# A nanobody against protein C10 of Alexandrium catenella

Target sequence, possibly a single domain of C10: MAAAAPPQLTKDQAKECLTTAVALFEKAENKQKLSDIVAECNKVEDPMQQQMLKMTKLIPEASSMLGSELEKYGFTKDSLMMGMMQVNMLSMGDDEMQAQCKRVMSFLSGNFDA

Starting nanobody: QVQLVESGGGLVQAGGSLRLSCTASGRTFSDYNMAWFRQAPGKERDRVSAINADGSFTWYHDSVKGRFTISRDNAKNTVYLQMNSLKPEDTAVYYCAARAFSGGLVEVGDTYWGQGTQVTVSS

Predicted structure:
């Protein structure tokens, strides 16, 4: 049985998700956990294997940090990427949301400065 | 760089239908999430519908759910908006928009916009 499709977000819900994600990832203990995972994934030289490790290790941890915020929108840690896709689509034409997306991507790329 | 051209707008009676097309040129179309926006005179540009790169997920504003259908044909570099049961409040310039999205990363690049196509729904 395939996992249920994630629910459609409104723009306001997507903004709330982004604001929450940035705030949670900015906490020092969460930054350290994500940084450690990224460093371990980056030790793998094969780009495809490295990407698979990020999908299987980084994304579930990031989803766990978001806790109930994603669940109230109907997302699980297995559907985080679909949620990020929706937020990308909803950020079109909104400078604040695009900046928040960039900050989230910085965390997921291992760049925690700022 | 992506260039987007909309077509298919026009004047239609309330209850009627139109199909908008947006054809992309330049970069690979299949890397882009696509959207339709609309802007009525004196109003901000509103999101109408969106579709992800491979077409597996669609998004609709509540005001158009059940009446509008977004689709894409990546072989033709084209996204469509089938608009049924049109109402006078659907009157607007409709814009196509595109933004890249890579797999495990959220792409924060420019949003590309078409020039727009006018849709006018008479009562």
């Amino acid at each position: 049985m395939a996992a249920a499709a994630p629910p459609q977000l409104t723009k306001d819900q997507a903004k709330e998700c982004l604001t929450t994600a940035v705030a949670l990832f900015e906490k020092a203990e969460n930054k350290q956990k994500l940084s450690d995972i990224v460093a371990e994934c980056n030790k793998v030289e094969d780009p495809m294997q490295q990407q698979m490790l990020k999908m299987t290790k980084l994304i579930p941890e990031a989803s766990s940090m978001l806790g109930s915020e994603l669940e109230k929108y109907g997302f699980t840690k297995d559907s985080l990427m679909m949620g990020m896709m929706q937020v990308n689509m909803l950020s079109m034409g909104d400078d604040e949301m695009q900046a928040q997306c960039k900050r989230v991507m910085s965390f997921l790329s291992g760049n925690f400065d700022a | 760089q992506v260039q987007l051209v909309e077509s298919g707008g026009g004047l239609v009676q309330a209850g009627g239908s139109l199909r908008l097309s947006c054809t992309a040129s330049g970069r690979t179309f299949s890397d882009y999430n696509m959207a339709w926006f609309r802007q009525a005179p004196g109003k901000e540009r509103d999101r109408v519908s969106a579709i992800n790169a491979d077409g597996s997920f669609t998004w609709y504003h509540d005001s158009v759910k059940g009446r509008f259908t977004i689709s894409r044909d990546n072989a033709k570099n084209t996204v469509y908006l089938q608009m049924n049961s049109l109402k006078p409040e659907d009157t607007a310039v409709y814009y196509c928009a595109a933004r890249a999205f890579s797999g495990g990363l959220v792409e924060v690049g420019d949003t590309y916009w078409g020039q727009g196509t006018q849709v006018t729904v008479s009562s």

The site was a largely helical surface rich in methionine, including target M81, M82, M84, M85, M89, M92 and M105, with polar N88, S91 and Q98 among them. Both chains are numbered sequentially, without an antibody numbering scheme.

All structures and binding effects here came from computation, not experiment. Each candidate was made from the running best, and its mutations were kept only if predicted binding improved. Mutated residues belong to the nanobody, and their contact partners to the target.

## 1. F57G

F57, in CDR2, lay against target M82, M85, Q86 and M89. The candidate was a poorer predicted binder and could not be docked reliably. Glycine probably left this greasy patch uncovered.

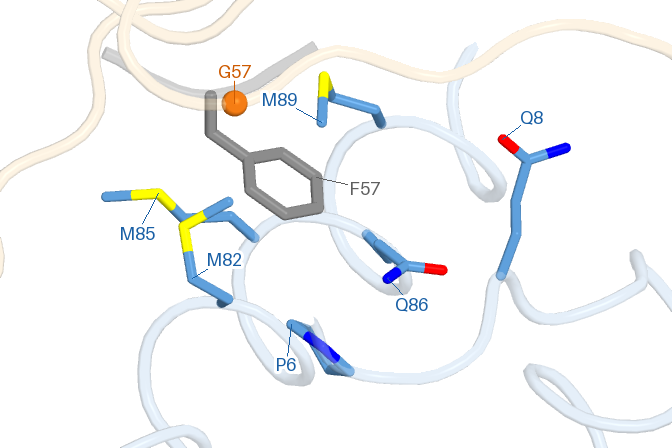
F57G near target M82, M85, Q86 and M89, with the old side chain gray, the new one orange and target residues blue. Dashes in these pictures mark polar contacts in a single prediction; a bond that most other predictions lack is treated as absent in the text.

## 2. N52F, F101D, L105P

N52 in CDR2 touched target M85. In CDR3, F101 covered target M84, M85 and N88, and L105 grazed M105. Predicted affinity held steady. D101 only brushed M85, but F52 reached M82, M85, Q86 and M89, and P105 met M81 and M84. The new packing may have offset the lost ring.

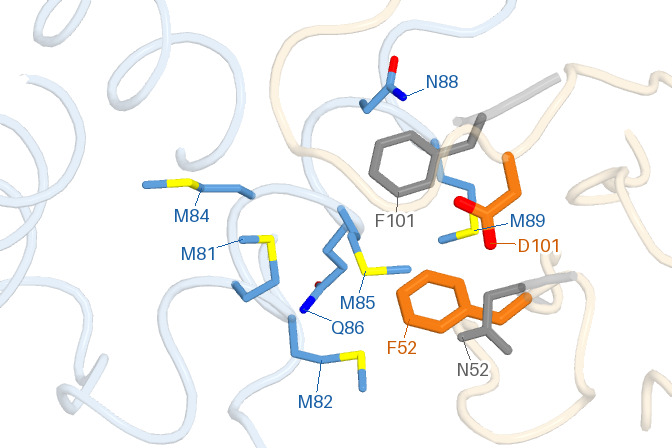
N52F and F101D near target M84, M85 and M89.

## 3. N52S, A100L, G103H

N52 rested on target M85, while A100 and G103 in CDR3 grazed N88 and M81, respectively. Predicted affinity rose, making this the running best. The mutated positions kept much the same contacts, but nanobody N33 and R47 gained hydrogen bonds to the backbone of target M85 and M89, and bonds to Q8 and L9 were lost. The nanobody may have reseated slightly, though no single mutation could be credited.

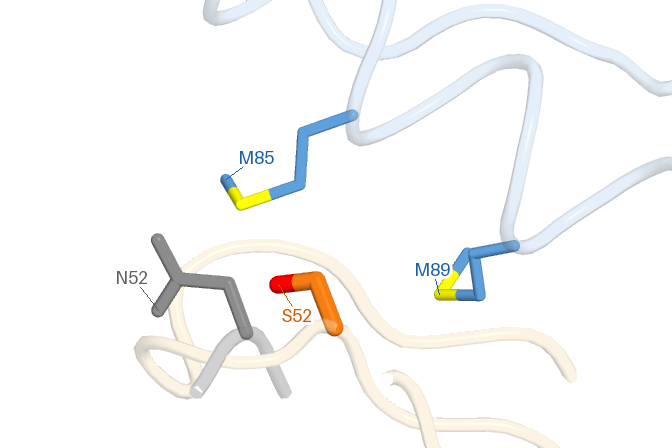
N52S near target M85 and M89.

## 4. D54N, F57L, F101V, T111I

D54 touched target M85, F57 and F101 covered the neighboring methionines, and T111 in CDR3 skimmed Q98. Predicted affinity fell sharply, and no trustworthy complex emerged. Leucine and valine are hydrophobic but may have been too small to replace the two rings.

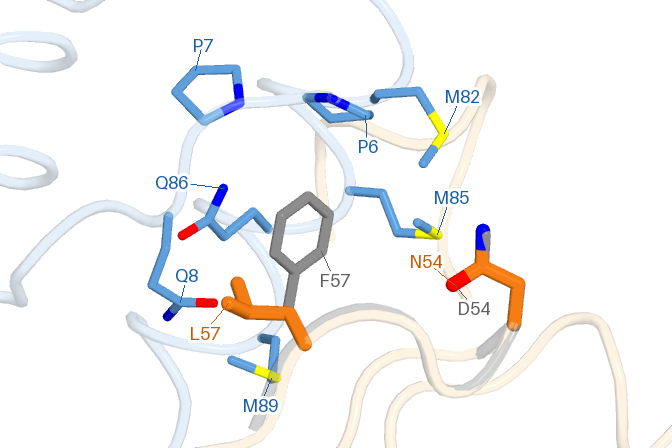
F57L and D54N, overlaid on the earlier pose, near target M82, M85 and M89.

## 5. D54S, A98V, R99L

D54 leaned on target M85. In CDR3, A98 grazed M92, while R99 hydrogen-bonded to S91 and lay along M92 and Q98. This was a far poorer predicted binder, with an uncertain placement. Branched side chains may have crowded the base of the loop.

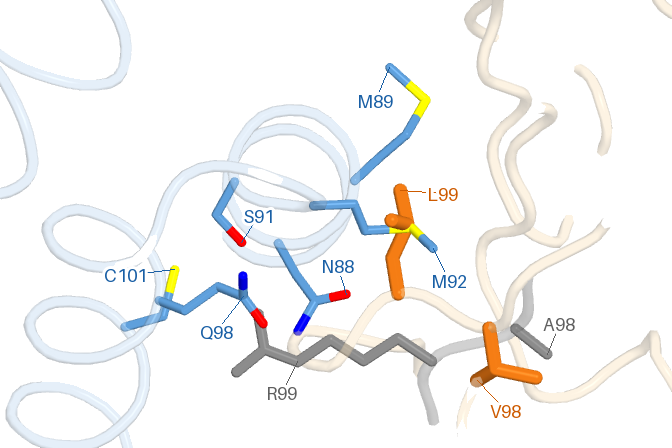
R99L and A98V, overlaid on the earlier pose, near target S91, M92 and Q98.

## 6. F57S, R99Y, F101Y

F57 and F101 flanked target M85, and R99 bonded to S91. Predicted affinity dropped steeply, leaving no dependable model. Losing the ring at 57 had already proved costly and probably contributed.

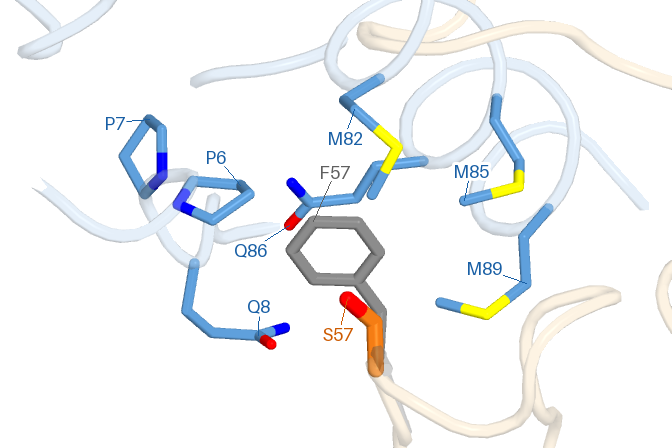
F57S, overlaid on the earlier pose, near target M82, M85 and M89.

## 7. S52N, R99K, H103P

S52 touched target M85, R99 bonded to S91, and H103 skimmed M81. Predicted affinity was essentially unchanged. N52 still met M85, P103 settled against M81, and K99 lay along N88 and M92 while bonding to Q98. Lysine, long and flexible like arginine, seemed an adequate substitute.

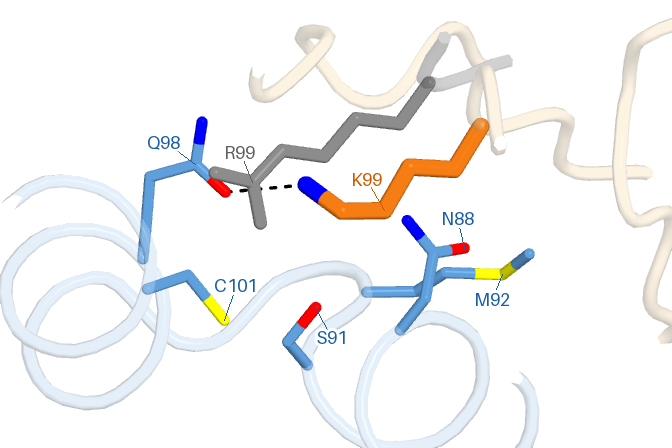
R99K near target N88, M92 and Q98.

## 8. R99E, F101M, T111S

R99 spanned target S91, M92 and Q98, F101 sat among M81, M84, M85 and M105, and T111 grazed Q98. The result was a much poorer predicted binder with no clear binding mode. Either the reversed charge or the missing ring could have been responsible.

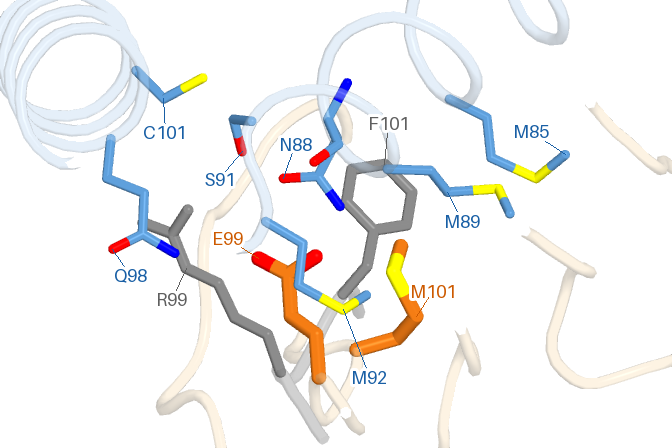
R99E and F101M near target M85, N88 and M92.

## 9. A53Q, S56D, F57Y, R99Y

In CDR2, A53 and S56 brushed target M85, and F57 covered the patch around M89. R99 bonded to S91. Predicted affinity fell greatly, and the complex was too uncertain to read. Added polar groups may have suited the methionines poorly, although Y99 was also suspect.

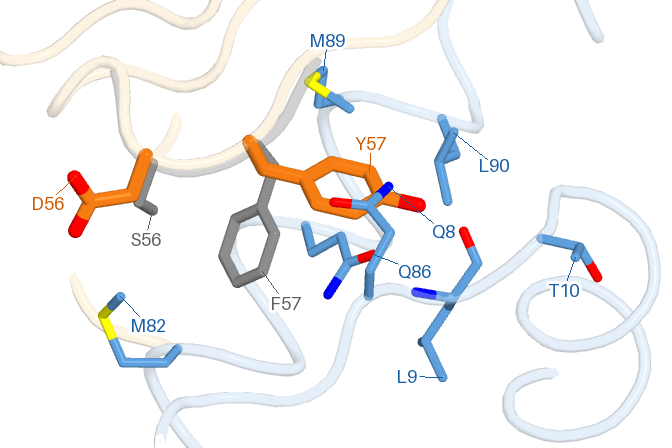
F57Y and S56D, overlaid on the earlier pose, near target M82, Q86 and M89.

## 10. N33S, D54E, R99W

N33 in CDR1 hydrogen-bonded to target N88 and the M85 backbone, and touched M89. D54 met M85, and R99 lay along M92. This candidate was a far poorer predicted binder, lacking a credible pose. Serine may have been too short for the bonds, or tryptophan too bulky.

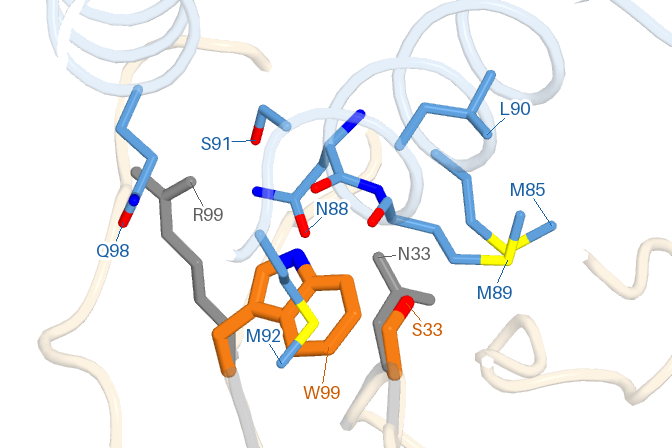
R99W and N33S, overlaid on the earlier pose, near target M85, N88 and M92.

## 11. R99H

R99 bonded to target S91 and lay along M92 and Q98. Predicted affinity fell sharply. H99 kept the packing and bonded to N88 instead, but nanobody N33 and R47 lost their bonds to the backbone of target M85 and M89. A rigid ring here may have shifted the whole nanobody.

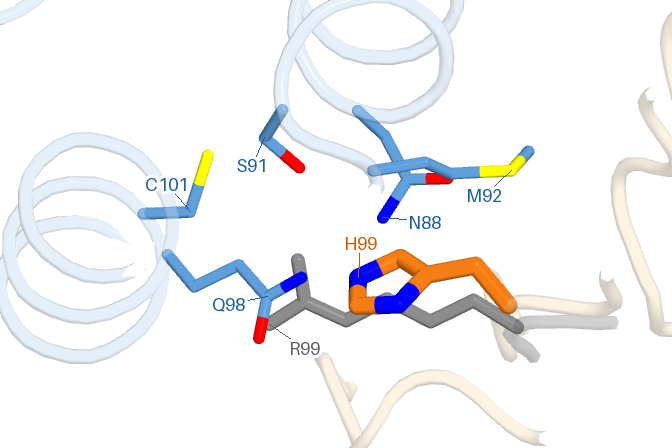
R99H near target N88, M92 and Q98.

## 12. R99A

The same arginine, touching target S91, M92 and Q98, was shortened to alanine. The candidate was a better predicted binder and became the running best. A99 touched only M92, so the S91 bond was dispensable. A methyl group may fit without the cost of ordering and partly burying a charged chain.

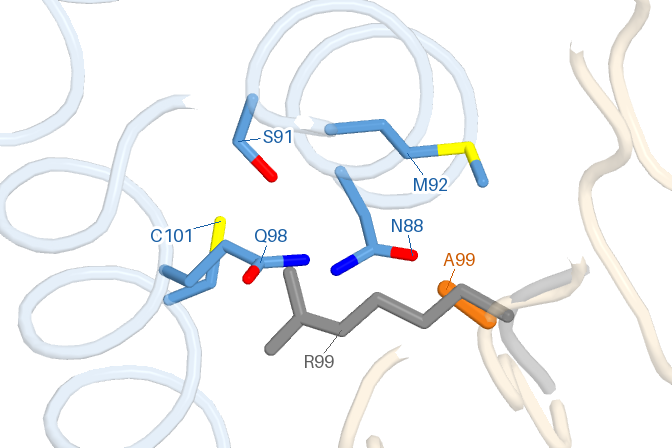
R99A near target S91, M92 and Q98.

## 13. N33Q, S52F, S56G, H103F

N33 bonded to target M85 and N88, S52 and S56 bordered M85, and H103 rested on M81. Predicted affinity fell. Q33 kept its bonds and added one to the M89 backbone, F52 spread over the patch F57 already occupied, and F103 reached target M55 and I59. G56 made no lasting contact. Nanobody D54 and F57 lost M85, so the added bulk may have displaced existing packing.

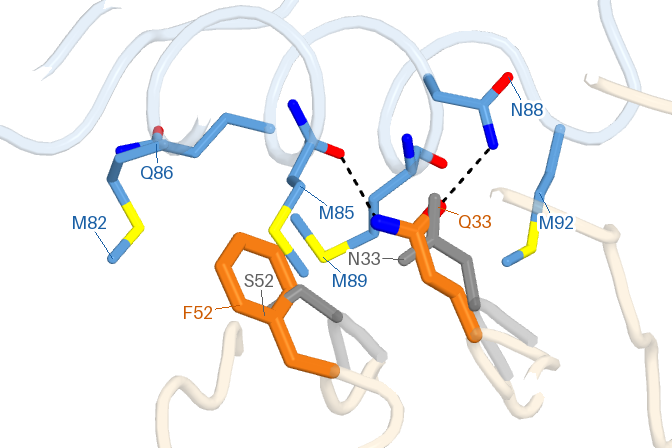
N33Q and S52F near target M85, N88 and M89.

## 14. N33T, L100R, F101W

N33 bonded to target M85 and N88, L100 grazed N88, and F101 nestled among the methionines. This was a much poorer predicted binder. T33 touched M89 without hydrogen bonds, R100 found no stable partner, and W101 lost M81, M84 and M105. Both the lost bonds and the larger ring's poorer fit probably mattered.

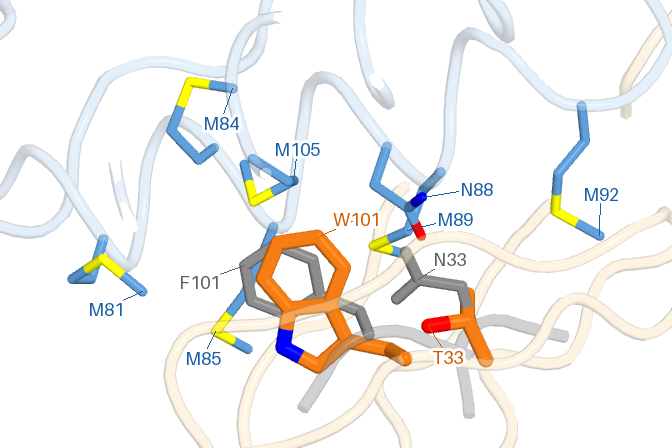
F101W and N33T near target M84, M85, N88 and M105.

## 15. N33V, S56H, W59L, A98M

N33 bonded to target M85 and N88, S56 skimmed Q8, M82 and M85, W59 in CDR2 covered L90, and A98 brushed M92. Predicted affinity plunged, and no reliable pose remained. Valine cannot make asparagine's side-chain bonds, one possible cause among several.

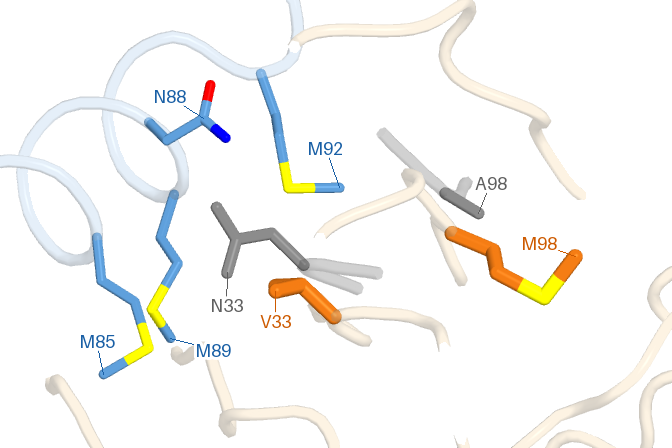
N33V and A98M near target M85, N88 and M92.

## 16. I51M, S102N, G104R, L105R

I51 in CDR2 grazed target M89. In CDR3, S102 brushed target M105, G104 bonded through its backbone to Q51, and L105 skimmed Q51. Predicted affinity rose, giving a new running best. Nanobody M51 still grazed M89, N102 had no steady partner, and both arginines only brushed target Q51, with R104 also near M55. These contacts did not explain the gain.

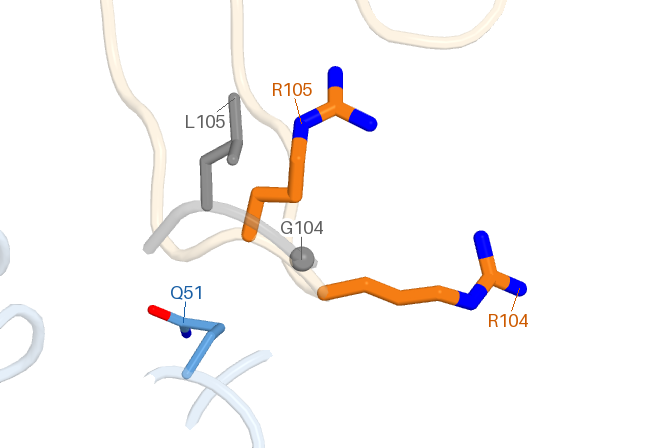
G104R and L105R near target Q51.

## 17. F101L, R105Y, E107I

F101 lay against target M84, M85, N88 and M105, while R105 grazed Q51 and E107 grazed M105. The candidate was a far poorer predicted binder. Neither L101 nor Y105 held a contact, I107 merely brushed N88, and nanobody N33 lost its bond to M85. Leucine probably failed to fill the ring's space.

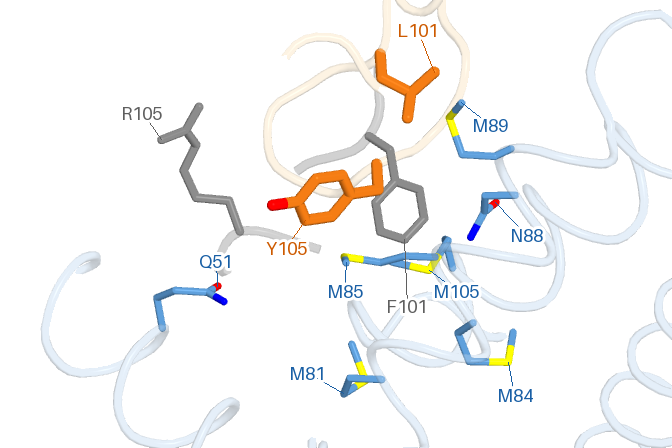
F101L and R105Y near target Q51, M84, M85 and M105.

## 18. A50S, F57P, V108A, D110S

In CDR2, A50 touched target M89, and F57 covered P6, M82, Q86 and M89. In CDR3, V108 met target K102 and M105, and D110 formed a salt bridge with K102. Predicted affinity fell steeply. S50 kept M89, but P57 retained only Q86, A108 only M105, and S110 a hydrogen bond to K102. Thinner packing and the lost charge pair probably combined.

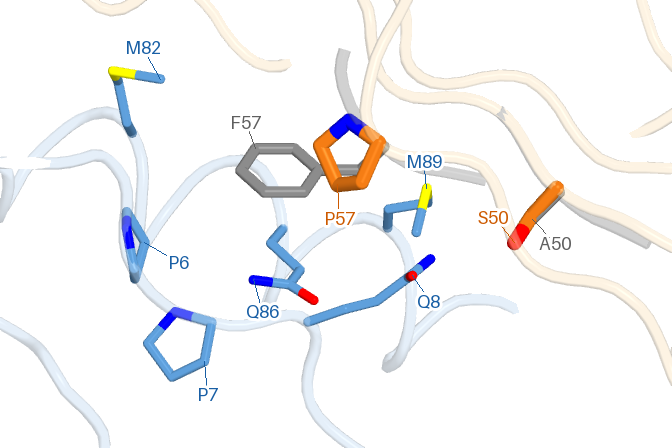
F57P and A50S near target M82, Q86 and M89.

## The final design

Candidate 16 was the best overall, a far better predicted binder than the start, with a confidently modelled interface. It carried I51M, N52S, R99A, A100L, S102N, G103H, G104R and L105R.

Final sequence: QVQLVESGGGLVQAGGSLRLSCTASGRTFSDYNMAWFRQAPGKERDRVSAMSADGSFTWYHDSVKGRFTISRDNAKNTVYLQMNSLKPEDTAVYYCAAALFNHRRVEVGDTYWGQGTQVTVSS

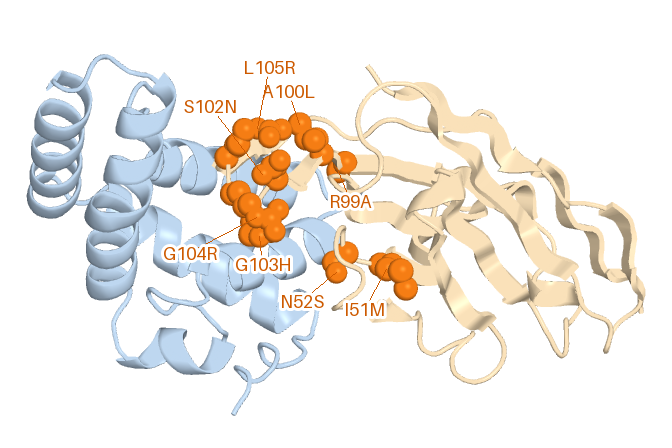
The final complex, with the target pale blue, the nanobody pale orange and side chains that differ from the start as orange spheres.

## What the predictions favor

The predictions favored hydrophobic cover for the target's methionines, whose flexible side chains pack well against aromatic rings. Nanobody F57 covered target M82 and M89, and F101 covered M84, M85 and M105. Every candidate replacing either was a poorer predicted binder, except one with new packing nearby, although only F57G was tested alone. Nanobody V106 and V108 added cover for target M105, W59 for L90, and A35 and framework F37 for M92.

Polar groups were favored where they had partners: nanobody N33 with target N88 and the M85 backbone, framework R47 with the L90 and M92 backbone, T111 with Q98, and D110 with K102.

At nanobody position 99, alanine did best, flexible arginine and lysine were tolerated, and histidine did badly. The predictions argued against rings at 99, against stripping the phenylalanines or the amide at 33, and against assuming that extra contacts bring tighter binding.